# Fitting a minibinder to a DUF4280 protein

The target is a DUF4280 domain-containing protein from Eubacteriales. Its binding site spans strands and loops, where hydrophobic side chains lie beside exposed backbone groups.

Target sequence: MSERIQVFDGFCLTCTMGSSRSCICVPSSHGVSISGKNQATVMDCKSGTNIPPFGTCRKEDPQKPCSPVILTPWLIDDKNYTINNEPVLFTTSILSCACGGIIRIKGKS

Starting binder, 90 residues: GNGPPNPNSPEYRYFMNIVLQILTIIAAAAGGGAKLFYKLKKKAYSFKTYKETAEFVLKLVKKYWKKFSDDQKEAIKYMLDLMRREVAAQ

This is the structural model for those sequences.
Amino acid sequence: MSERIQVFDGFCLTCTMGSSRSCICVPSSHGVSISGKNQATVMDCKSGTNIPPFGTCRKEDPQKPCSPVILTPWLIDDKNYTINNEPVLFTTSILSCACGGIIRIKGKS
Amino acid sequence: GNGPPNPNSPEYRYFMNIVLQILTIIAAAAGGGAKLFYKLKKKAYSFKTYKETAEFVLKLVKKYWKKFSDDQKEAIKYMLDLMRREVAAQ
């Protein structure tokens, strides 16, 4: 019963193939801030820049450092709320990693 | 709708994002990586209707179903529900 809230810089991320959590990074403003932090959109989906590694990756044994392979924007369940013509990222959003992981947002860290 | 999708519409962009998420999972499960993903993406953009595109995706999901992890299956079920809603809205 997770509350659906708007995502901003620093929200916690999980990956089903990762050994640890990471936090979304929104280094540049899209023109909107929440609590002094940059608000995220579906385009904040670049590996390394927006989505730091999730520790090590369970794809291989022995596990190697995580390097998310992101080929798409975040998927949201509400396409009507936008800033700068991009849908706003909510905690209900999901992202597929080409390494086989599913990335989700768990809320403020 | 019944006509060709408008490639600039927010509705089509959203629909295709759903499709591409599922194709990412398929490519990962098939072991083909990014090369397979881009091949499937090109094919997905070739269809004339939302329904035809969704049928293509469903065939692939059925083909690879046994290769998906439980986490991937859960995500695909959620994404298929979103995809179905978008087809119905057209």

Binder helix 1 lies against the target's T72–K79 loop and reaches S96, A98 and I102. Helix 2 meets target L71, while helix 4 contacts target T16, L75, K79, I94, G100 and I102.

Every structure and outcome here is computed, with no measurement behind it. Each mutant carries a binder substitution and is compared with the baseline, the best design so far.

## The polar face of helix 1

What's the verdict on Q21->G?

Result: Neutral. Predicted binding is about the same. Binder Q21 hydrogen-bonds to target T72, S96 and the backbones of P73 and S96, and rests against L75. Glycine keeps only the bond from its own backbone to S96. The contacts don't explain why losing so much costs so little. The starting design remains the baseline.

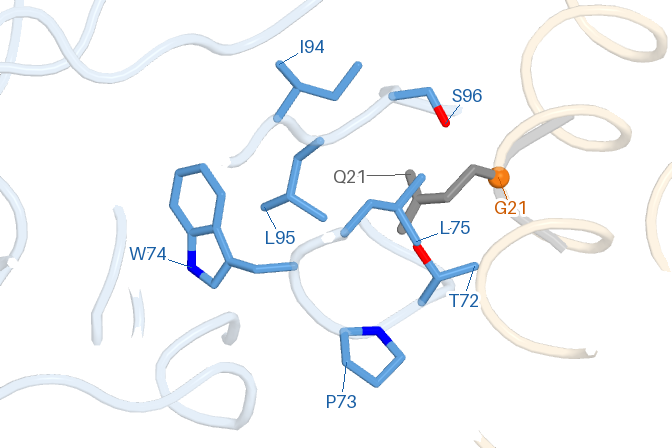
Q21->G, with the old side chain in gray, the new residue in orange, and target residues including T72, P73, L75 and S96 in blue. Dashes in these pictures mark polar contacts in a single prediction; the text goes by what most predictions agree on, which may be fewer bonds.

Is binding lost with N17->E?

Result: No, it's predicted to be preserved. Binder N17 hydrogen-bonds to the backbone of target W74, whereas glutamate only grazes L75. That bond appears dispensable, but with no gain, N17 stays.

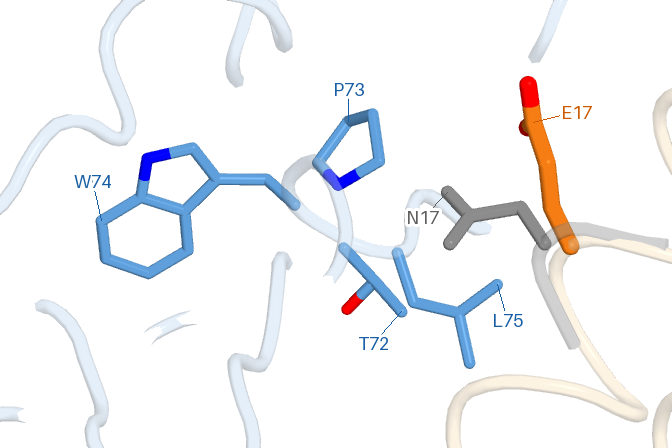
N17->E beside target T72, P73, W74 and L75.

## Along helix 4

Does D71->R leave affinity intact?

Result: Yes, modelled affinity is intact. Both side chains rest against target T16. Since reversing the charge makes little difference, this contact probably owes little to electrostatics. The baseline keeps D71.

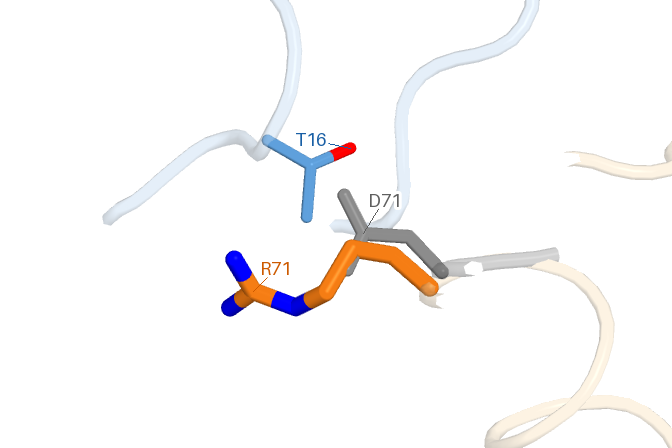
D71->R next to target T16.

Can you tell whether Y78->H improves affinity?

Result: No improvement; predicted affinity is steady. Tyrosine lies against target I94, which the smaller histidine hardly reaches. Binder Y38 gains a contact with target L71 and may compensate. Y78 stays.

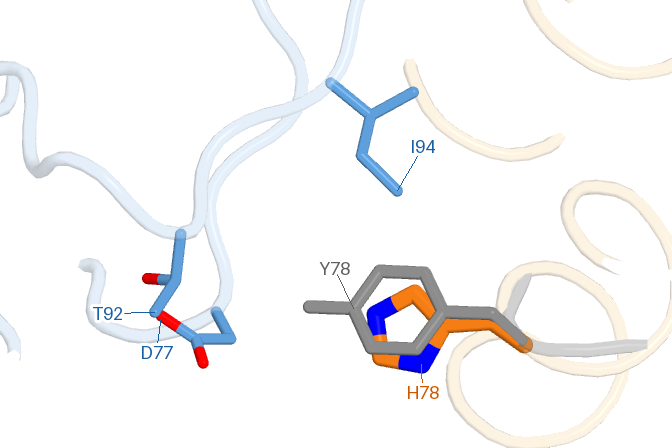
Y78->H with target D77, T92 and I94.

## Around target L75 and I102

How does Q21->Y fare?

Result: Very unfavourably, with far weaker predicted binding. On helix 1, tyrosine spreads over target T72 through L75 and L95, hydrogen-bonding to the loop backbone but giving up glutamine's bonds to T72 and S96. Binder Y14 also loses its bond to target I76, and binder I18 and A75 lose hydrophobic contacts. The long ring may force its neighbours out of place, and it is not kept.

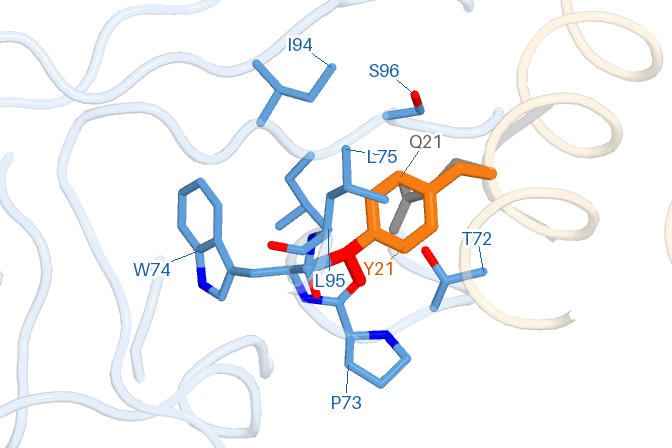
Q21->Y among target T72, P73, W74, L75, L95 and S96.

Does A75->V cost any binding?

Result: No, computed binding holds. At this helix 4 position, alanine and valine both meet target I102. There seems to be room for a branched side chain but no net reward, so alanine remains.

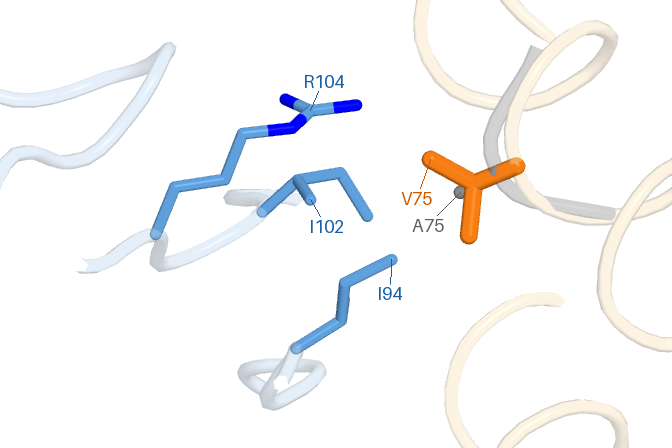
A75->V near target I94, I102 and R104.

Is affinity intact after L82->W?

Result: No, predicted affinity drops. Leucine, on helix 4, sits against target L75, and tryptophan extends that contact to I76 and D77. Touching more need not mean fitting better: the bulky ring may sit poorly against the loop and its charged aspartate. L82 stays.

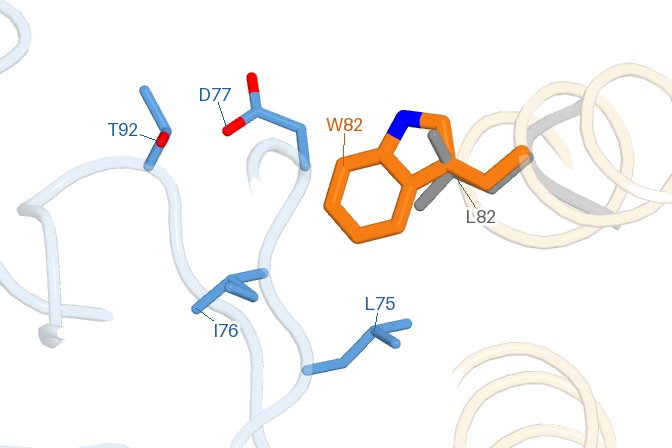
L82->W with target L75, I76, D77 and T92.

Would you expect Q21->H to improve affinity?

Result: Yes, predicted affinity improves, and this mutant becomes the baseline. Histidine nestles against target T72, L75, L95 and S96. Its side chain keeps hydrogen bonds to S96 and the backbones of P73 and S96, and adds one to the L75 backbone. Binder N17 now supplies the bond to target T72. A compact ring that can donate and accept hydrogen bonds plausibly fills this space while still bridging loop and strand through S96, which tyrosine does not.

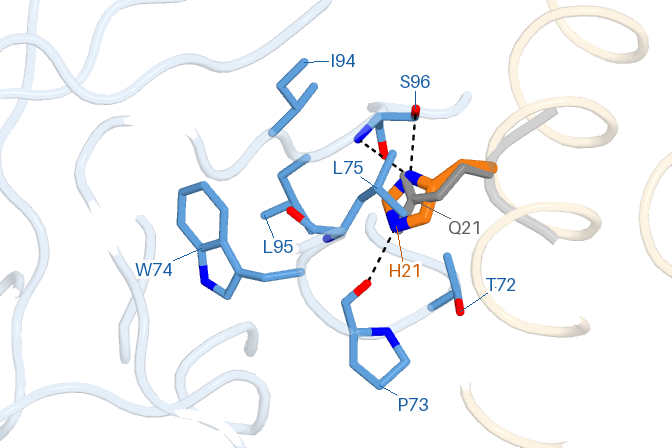
Q21->H among target T72, P73, L75, L95 and S96.

## Target T16 and the S96–G100 stretch

What's the verdict on D71->E?

Result: Neutral, with computed binding essentially unchanged. The longer acid touches target T16 just as aspartate does. Like arginine earlier, it offers no advantage and is not carried forward.

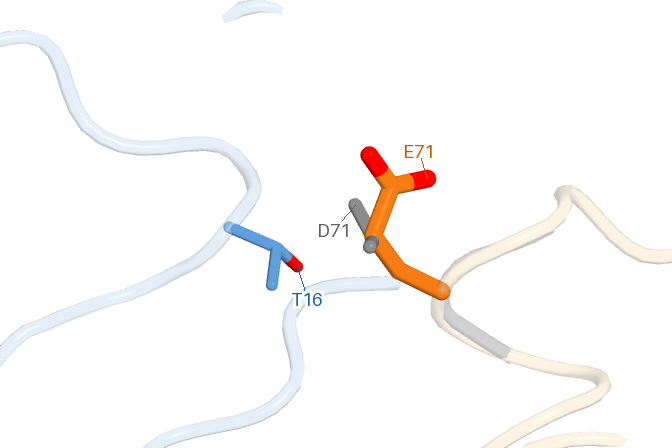
D71->E next to target T16.

Is binding lost with H21->S?

Result: Yes, predicted binding declines. Serine gives up the ring's packing and hydrogen bonds, leaving a bond from its own backbone to target S96. Binder N17 and L20 also lose contacts with target T72. Glycine only had to match glutamine, whereas serine faces histidine, which apparently contributes more. H21 stays.

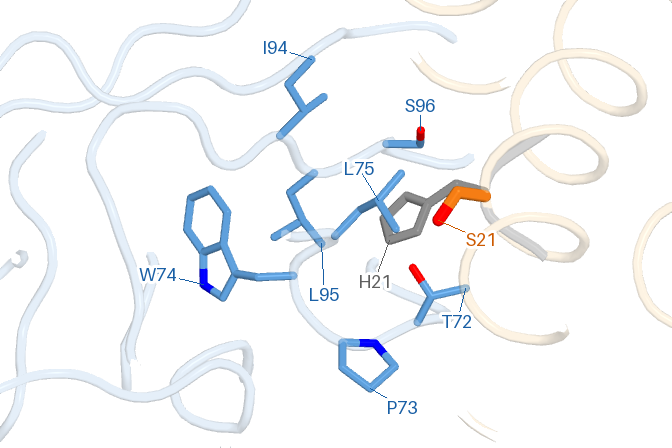
H21->S with target T72, P73, L75, L95 and S96.

Does T24->I leave affinity intact?

Result: Yes, expected affinity is much the same. On helix 1, threonine contacts target S96 and A98, while isoleucine contacts T72 and S96. Binder H21 gains bonds to target T72 and S96 but loses the one to L75. This looks like an even trade, and T24 remains.

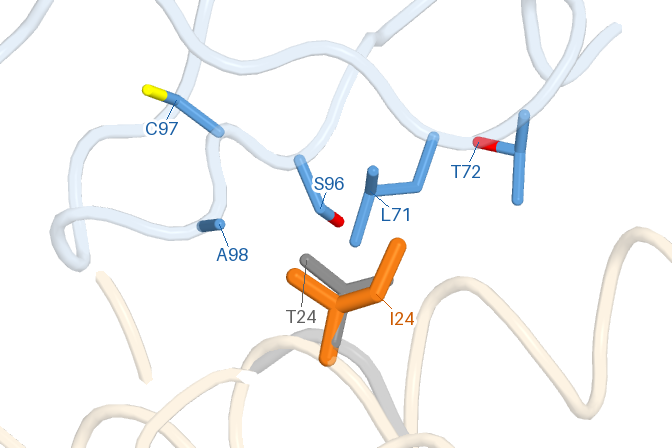
T24->I near target T72, S96 and A98.

Does Q72->V improve affinity?

Result: No, modelled affinity is steady. Binder Q72, on helix 4, hydrogen-bonds to the backbone of target G100. Valine's side chain cannot, and merely brushes T16, G100 and I102. New contacts from binder I25 to target S96 and G100 may offset the loss. The baseline is unchanged.

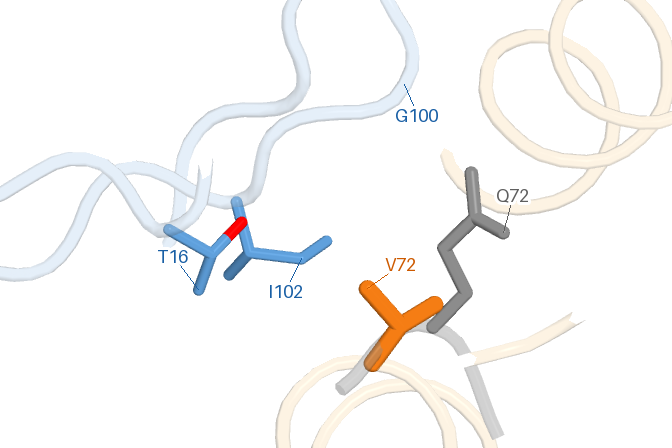
Q72->V with target T16, G100 and I102.

What should we make of A28->V?

Result: Strongly unfavourable, with much weaker predicted binding. Alanine, on helix 1, just skims target A98, C99 and G100, while valine presses against A98 and G100. The backbones of target L75 and G100 lose their bonds to binder H21 and Q72, respectively. The added bulk probably props the helix away from a close-fitting surface, so A28 stays.

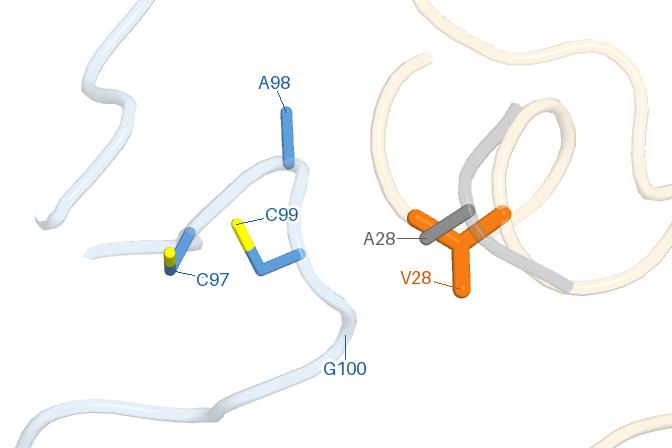
A28->V facing target C97, A98, C99 and G100.

Is any binding lost with T24->S?

Result: No, predicted binding is preserved. Without threonine's methyl group, contact with target S96 and A98 becomes slight, and binder H21 loses its bond to target L75. Losing that bond alone thus seems insufficient to explain the A28->V result. The baseline keeps T24.

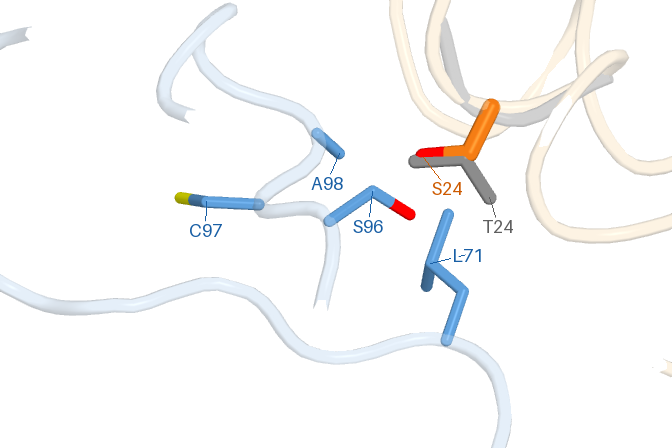
T24->S near target L71, S96, C97 and A98.

## Beside target I94 and T72

Does affinity hold up with Y78->D?

Result: No, computed affinity drops. Aspartate abandons tyrosine's contact with target I94 and scarcely reaches R104, while binder H21 loses its bond to target L75. Histidine is tolerated here with little I94 contact, so the trouble may be a negative charge near this hydrophobic patch, or the complete loss of a ring. Y78 stays.

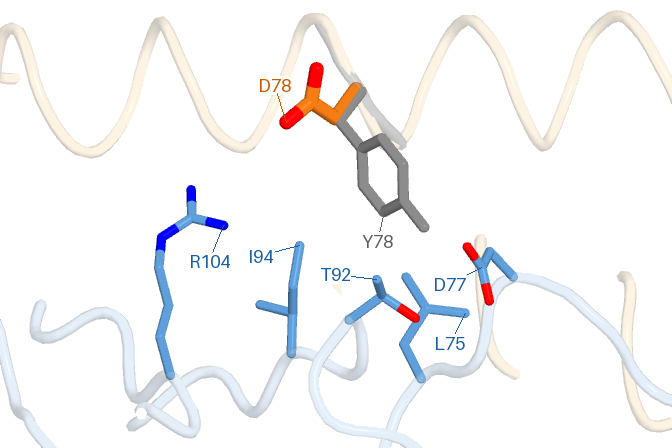
Y78->D with target L75, D77, I94 and R104.

Can you say whether L20->D improves affinity?

Result: Yes, predicted affinity improves, and this mutant becomes the baseline. On helix 1, both leucine and aspartate lie against target T72, and binder A28 now settles onto target A98. A short polar side chain may suit threonine's surroundings and let the helix sit closer, though the contacts explain the gain only in part.

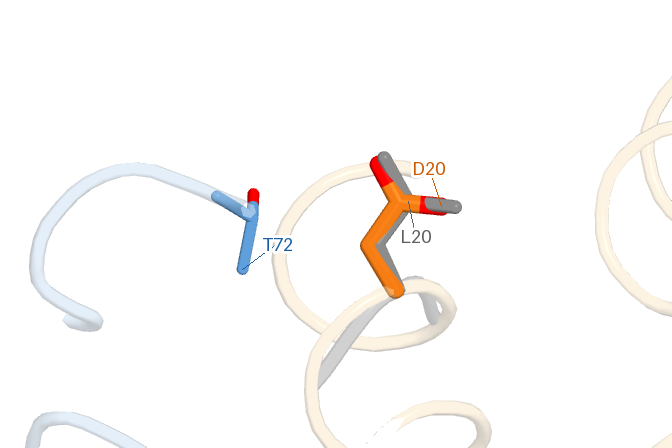
L20->D next to target T72.

## The whole interface

The best design carries L20->D + Q21->H. It is predicted to bind far better than the start, and its interface is modelled with confidence.

Final sequence: GNGPPNPNSPEYRYFMNIVDHILTIIAAAAGGGAKLFYKLKKKAYSFKTYKETAEFVLKLVKKYWKKFSDDQKEAIKYMLDLMRREVAAQ

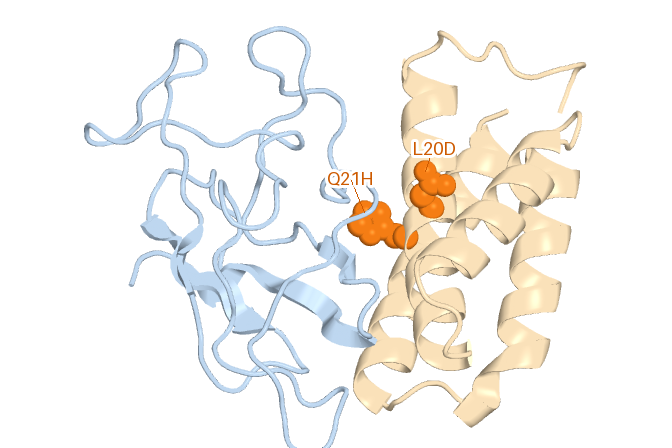
The final complex, with the target in pale blue, the binder in pale orange, and the substituted side chains D20 and H21 as orange spheres.

What does this target want? On binder helix 1, the predictions favour histidine at 21 to link the target's T72–L75 loop with L95 and S96, aspartate over leucine at 20, and a small alanine at 28. On helix 4, they favour a ring at 78 near target I94, and leucine over tryptophan at 82 against target L75.

Binder I18, I25, A34, F37 and M79 add hydrophobic contacts, Y14 bonds to the backbone of target I76, and E86 forms a salt bridge with target K79, though no mutant tests these positions. Binder positions 17, 24, 71, 72 and 75 accept the substitutions tried without predicted gain.

Above all, the predictions argue against excess bulk: tyrosine at 21, valine at 28 and, less severely, tryptophan at 82. They also disfavour shrinking H21 to serine or placing aspartate at 78.